Student: The target is a four helix bundle protein from the Microgenomates group. Its site is a helical surface bordered by loops, with hydrophobic side chains among lysines and arginines.

Target sequence: MKGKVRKPEDIRERTFKFALRVIKLCKELPKNEINRVLINQVLRSGTSIGANLEEALGAHTKAEFTNSTNIAKKEARETNYWLRIMAESNSLKMKRRMENLLDEAEEILKILTSSVKKLKNT

Starting minibinder, 66 residues: MTPEQRRRLRQLRRAFVETVRDLRKAEAIVDADDGEDNAIVVLFIEHARQSIVSLADQIEALERSA

This is the structural model for those sequences.
Amino acid sequence: MKGKVRKPEDIRERTFKFALRVIKLCKELPKNEINRVLINQVLRSGTSIGANLEEALGAHTKAEFTNSTNIAKKEARETNYWLRIMAESNSLKMKRRMENLLDEAEEILKILTSSVKKLKNT
Amino acid sequence: MTPEQRRRLRQLRRAFVETVRDLRKAEAIVDADDGEDNAIVVLFIEHARQSIVSLADQIEALERSA
Repeated sequence: MKGKVRKPEDIRERTFKFALRVIKLCKELPKNEINRVLINQVLRSGTSIGANLEEALGAHTKAEFTNSTNIAKKEARETNYWLRIMAESNSLKMKRRMENLLDEAEEILKILTSSVKKLKNT
Repeated sequence: MTPEQRRRLRQLRRAFVETVRDLRKAEAIVDADDGEDNAIVVLFIEHARQSIVSLADQIEALERSA
């Protein structure tokens, strides 16, 4: 029996777990000057995705809600950029280690892009 | 009821109506397509449902205090 769960995963939990995976990756990177810069960038953007979804839950209007989730999308796009740079700037072993995280970052961006667009159209 | 209370009641009722309207539009989106690309719409639905209950409680409380 093929059980495709039709309900969306809780995007707040998904982005929280993603942020923890980003933090773990940053702890394991070789500490050189280039990686220090990349770590600073990706930690900020990668943890901001879920933080902006939490901010949305304080919204008083749909417009406020939508704006906060749009910012989360923008942070996801930036995080994808920094993770790709990081993967290309380190060893092949590290790049392979990052594959699942890069896939999840792209999936989160896709979900946020289409879903925020759908909310805007209501 | 004081003029201030009447103004507040109108504000709450307006917010209630607008939130219900936005919720129904969001629900229609999810009803038409139940994919993961609705994650933010689902989050909004959950938030809006909670907001409606809170607004109803505030309206009831204000009407009782008058």

How do the two fit together?

Tutor: All structures and binding outcomes here are predictions drawn from modeled interfaces, not measurements. The binder's second helix lays I40, L43, F44 and H47 across a target surface that includes L57, F65, L112 and L119. The acidic loop before it reaches target R14 and K118, while the first helix meets target K62, K118 and T122.

Student: What does the binder mutant I29Q/D34P/V42A do?

Tutor: It is expected to reduce affinity greatly. I29, in the first helix, originally rests against target K118 and T122, whereas loop residue D34 and second-helix V42 have no stable partners. The mutant cannot be placed reliably on the target, and no single mutation can be blamed. The starting design stays.

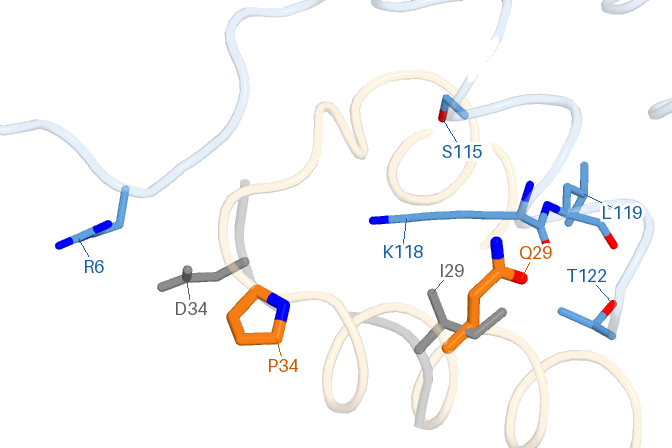
I29Q and D34P are overlaid on the earlier pose near target R6, K118 and T122, with old side chains gray, new ones orange and target residues blue. Throughout, dashed lines are the polar contacts of just the one model drawn; the text goes by what most predictions agree on, which may be fewer bonds.

Student: What about D34F alone?

Tutor: That is predicted to be deleterious. The aspartate has no lasting contact to lose, yet with phenylalanine the binding arrangement becomes uncertain. The contacts do not explain why.

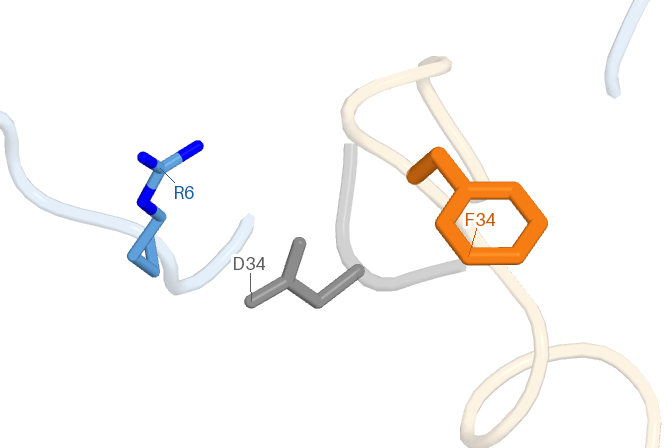
D34F is overlaid on the earlier pose beside target R6.

Student: And H47W, in the second helix?

Tutor: It is expected to enhance affinity greatly, making this the best design so far. Histidine touches target L57 and F65 and hydrogen bonds to the backbone of target A59. Tryptophan keeps all that and adds packing against target A59, T61 and K62, so its larger ring probably fills this corner between helix and loop more fully. Other contacts shift too, with binder L43 reaching target L53 and binder E46 pairing with target R12.

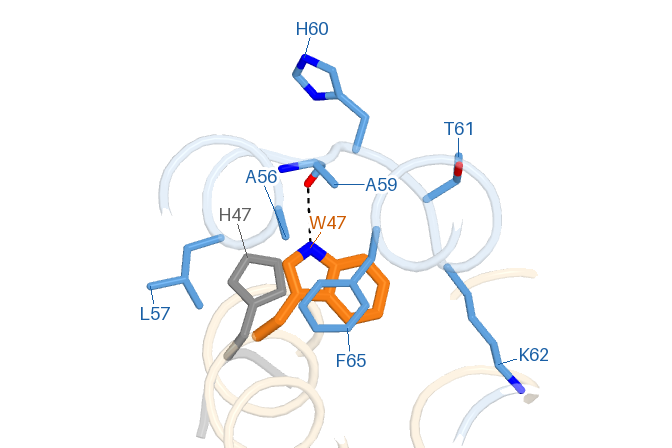
H47W is shown among target L57, A59, T61, K62 and F65.

Student: With W47 in place, how does D34P/E46Y/Q50N fare?

Tutor: The combination is predicted to be beneficial, and all three mutations carry forward. In the second helix, Y46 gives up the salt bridge to target R12, keeps target L57 and gains target P8. P34 loses the contact that D34 makes with target R6 in the W47 design, and N50 loses a glancing touch on target L57. The tyrosine's packing is a plausible cause, though this mutant does not isolate it.

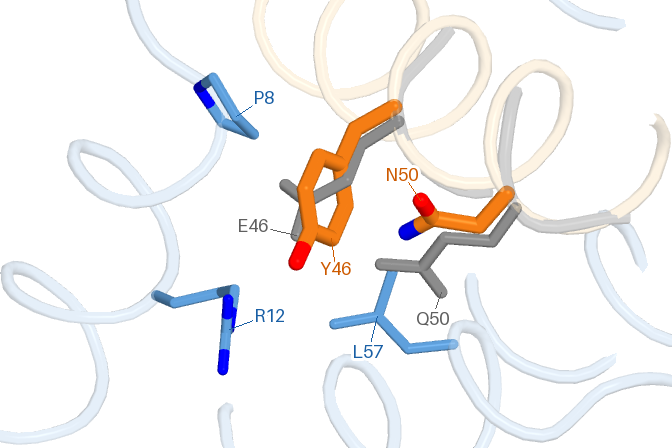
E46Y and Q50N appear with target P8, R12 and L57.

Student: What happens with V42L/Y46E?

Tutor: This pair is expected to reduce affinity. Binder V42 now touches target R6, K7 and P8, but leucine retains only P8. Glutamate at 46 recovers the salt bridge to target R12 while losing target P8. Either mutation could be responsible.

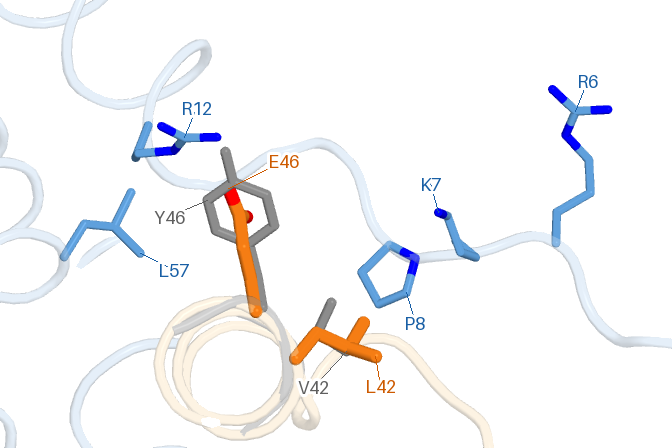
V42L and Y46E are drawn with target R6, K7, P8, R12 and L57.

Student: And Y46E by itself?

Tutor: It is also predicted to be deleterious, so Y46 stays. Glutamate again trades target P8 for R12, and binder W47 loses its packing against target A59. Several backbone hydrogen bonds to target S115 appear without making up the difference. I infer that a ring lying against target P8 and L57 is worth more than this salt bridge, which must compete with water.

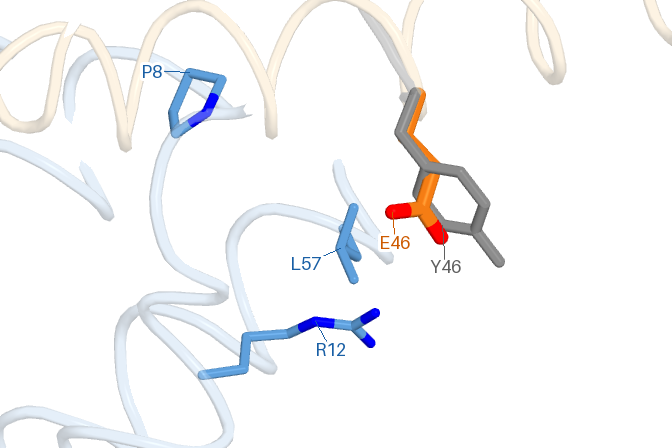
Y46E is shown beside target P8, R12 and L57.

Student: Back in the binder's loop, what does P34Q do?

Tutor: It is predicted to be neutral. Neither residue holds a steady contact with the target, and proline's rigidity seems unnecessary here. The best design so far keeps P34.

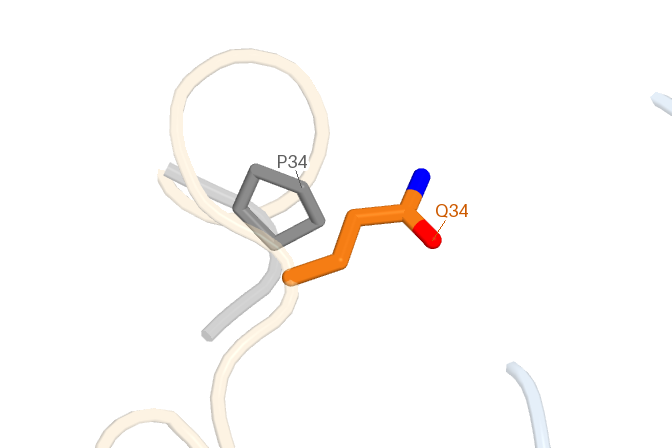
P34Q is shown with no target residue near enough to draw.

Student: How about W47N?

Tutor: A large reduction in affinity is expected. Asparagine preserves the hydrogen bond to the backbone of target A59 and still meets target L57 and F65, but no longer packs against A59, T61 or K62. That resembles the original histidine. Since all three residues make the hydrogen bond, tryptophan's advantage probably lies in its broad surface.

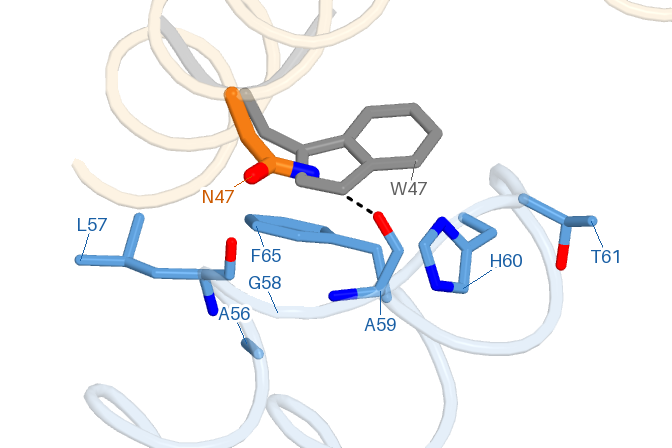
W47N appears among target L57, A59, T61 and F65.

Student: What comes of D37G?

Tutor: Affinity is expected to stay about the same, and D37 is retained. This loop position exchanges a salt bridge with target K118 for a hydrogen bond between its own backbone and that of target S115. The two may compensate, or neither may matter much.

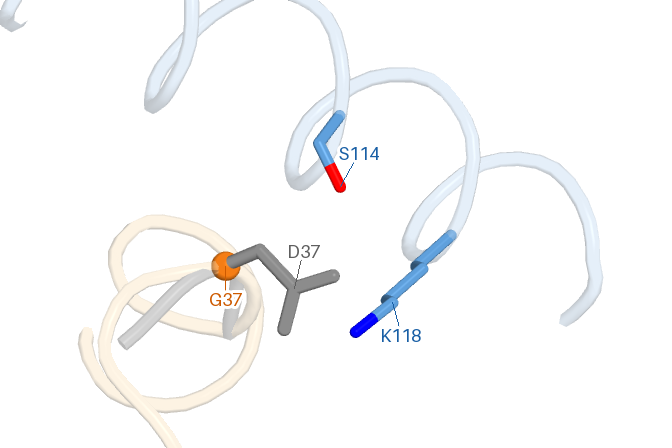
D37G is drawn near target S114 and K118.

Student: And A26G/I40Y/V41A?

Tutor: That mutant is predicted to be strongly deleterious. Binder I40 nestles among target T69, L112, S115, V116 and L119. Tyrosine reaches target F65 and hydrogen bonds to T69, but loses L112 and the backbone hydrogen bond to S115, suggesting a poor fit. Alanine at 41 gives up valine's contacts with target K118 and L119. Position 26 only grazes the target either way, though glycine may loosen the first helix. These effects cannot be separated.

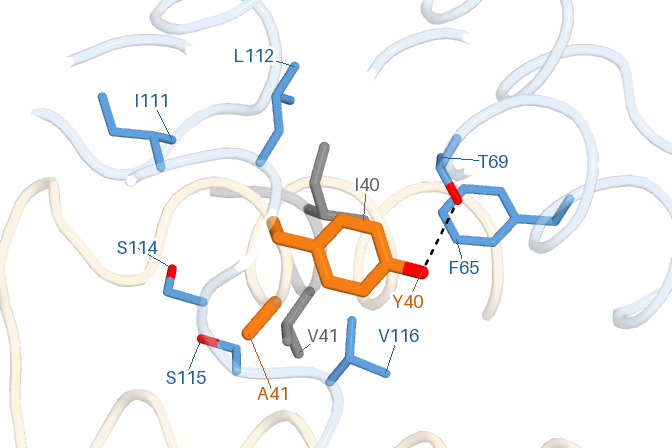
I40Y and V41A are shown with target F65, T69, L112, S115 and V116.

Student: What does D22E/I40N give?

Tutor: It is expected to reduce affinity sharply. Beforehand, D22 in the first helix leans on target K62 and I40 occupies its largely hydrophobic pocket. Afterward, there is no trustworthy placement from which to read contacts. Burying a polar amide seems more disruptive than lengthening an acid, so I suspect I40N, but it does not appear alone.

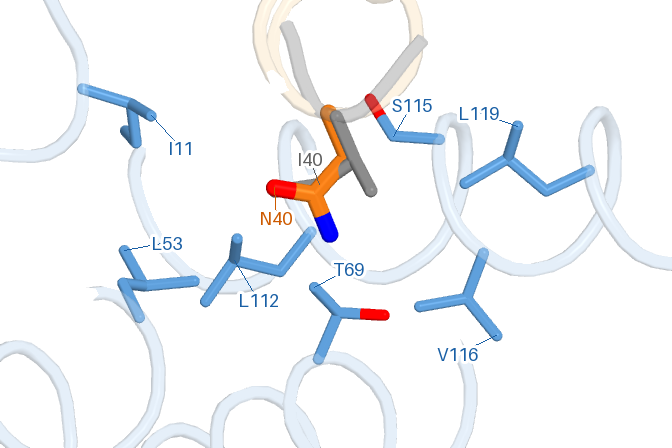
I40N is drawn amid target T69, L112, S115, V116 and L119.

Student: One helical turn along, what about F44H?

Tutor: The prediction is strongly deleterious. Both rings contact target K62, F65 and L119, so the partners alone do not explain it. Histidine is smaller and more polar, and may cover that greasy patch less well while costing more to remove from water.

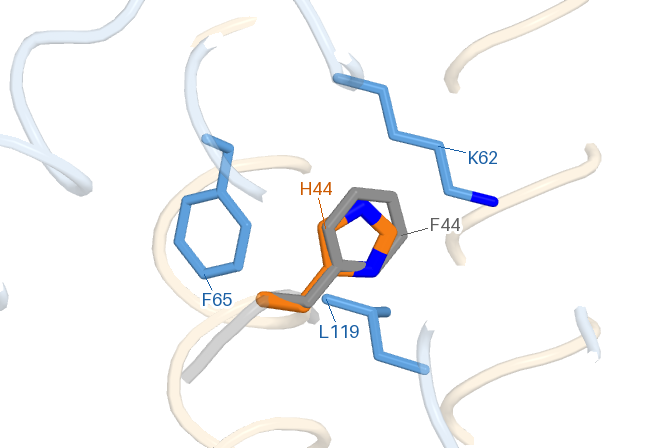
F44H appears against target K62, F65 and L119.

Student: How does I29R/A39G compare?

Tutor: Lower affinity is expected. Arginine keeps position 29's contact with target K118 and adds a hydrogen bond to target T122. Meanwhile, A39 sits against target I11, which glycine merely brushes. Losing that methyl group, along with alanine's preference for helices, may outweigh the new bond, although arginine beside a target lysine could also be costly.

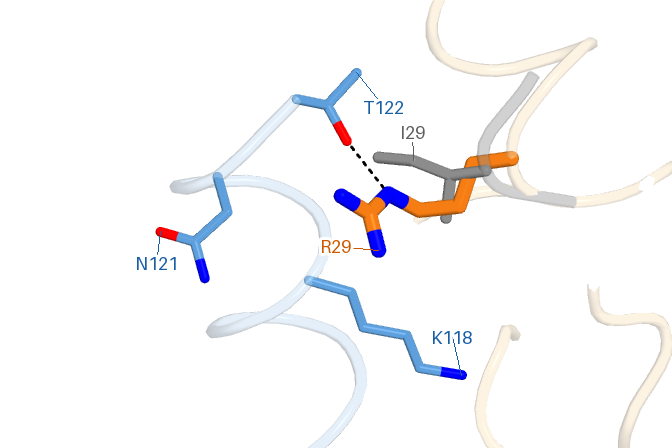
I29R is shown near target K118, N121 and T122.

Student: And D33P/G35D/L43I?

Tutor: Together they are predicted to be deleterious. In the loop, the salt bridge to target K118 passes from position 33 to 35. The larger contact change is at 43, where leucine reaches target P8, R12, L53, L57 and F65, while isoleucine keeps only F65. Branching closer to the backbone may suit this space poorly, but the loop mutations could contribute.

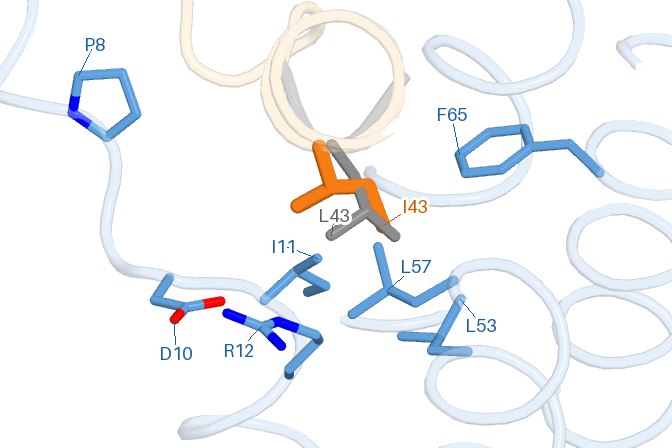
L43I is drawn among target P8, R12, L53, L57 and F65.

Student: What is the effect of P34D/F44Y?

Tutor: It is expected to enhance affinity, and this becomes the best design so far. The restored D34 touches target K4, where proline has no partner. Y44 keeps phenylalanine's contacts with target K62, F65 and L119, and binder D22 gains a salt bridge to K62. Unlike histidine, tyrosine preserves the six-membered ring and puts its polarity at the tip, which may be why it fits. Neither mutation can take the credit alone.

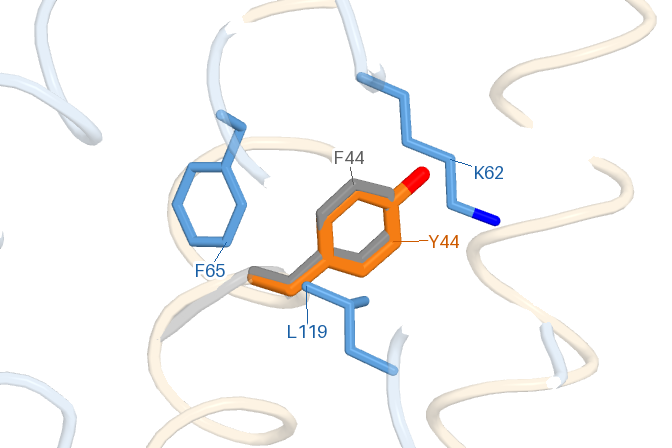
F44Y is shown beside target K62, F65 and L119.

Student: From there, what does V42K/Y46R/W47K do?

Tutor: This is predicted to be highly deleterious. K42 loses valine's contacts with target K7 and P8. R46 leaves target P8 and L57, forming a salt bridge with target D10 but approaching the positive target R12. K47 keeps the backbone hydrogen bond yet loses target T61 and K62. Lost aromatic packing and added positive charge near a basic surface probably both count.

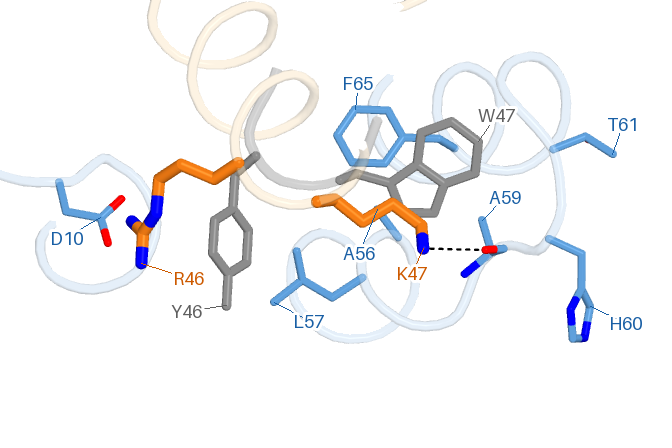
W47K and Y46R appear with target D10, L57, A59, T61 and F65.

Student: How about D34S/Y46F?

Tutor: The pair is expected to reduce affinity. Serine loses target K4 and only skims target P8, while phenylalanine holds target L57 but no longer reaches P8. Tyrosine's hydroxyl may supply useful reach, though the loop mutation clouds that reading.

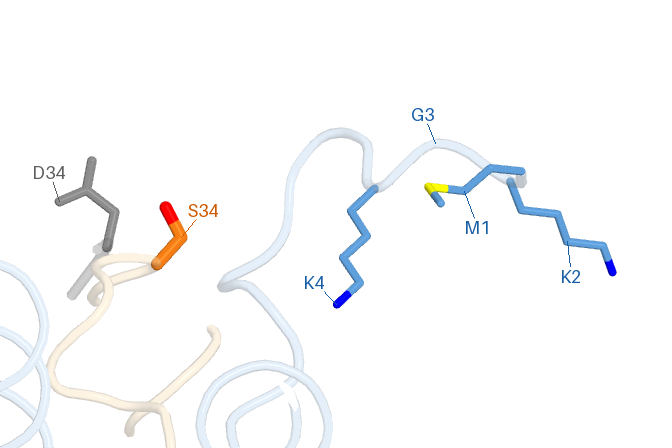
D34S is drawn near target M1, K2, G3 and K4.

Student: Which design ranks best overall?

Tutor: The one carrying F44Y/E46Y/H47W/Q50N, with position 34 back at aspartate. Its interface is confidently modeled, and its predicted affinity is far better than the starting design's.

Its sequence is: MTPEQRRRLRQLRRAFVETVRDLRKAEAIVDADDGEDNAIVVLYIYWARNSIVSLADQIEALERSA

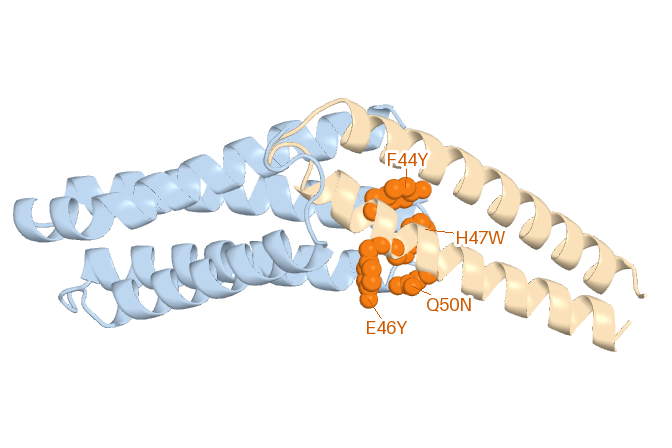
The whole final complex shows the target in pale blue and the binder in pale orange, with side chains that differ from the start as orange spheres.

Student: So what does this target want from a binder?

Tutor: The predictions favor a closely fitted hydrophobic and aromatic face on the binder's second helix. Single mutations support tryptophan at 47, spanning target L57, F65 and the loop between them, tyrosine over glutamate at 46, against target P8 and L57, and phenylalanine over histidine at 44, where the best design has tyrosine. Combined mutants suggest, less firmly, keeping isoleucine at 40, leucine at 43, alanine at 39 and valines at 41 and 42.

The binder's loop offers acidic partners to target R14 and K118 and tolerates some change at 34 and 37, though not D34F. The predictions disfavor smaller polar residues in the aromatic positions, clustered positive charges on the binding helix, and giving up snug packing to gain a salt bridge or hydrogen bond.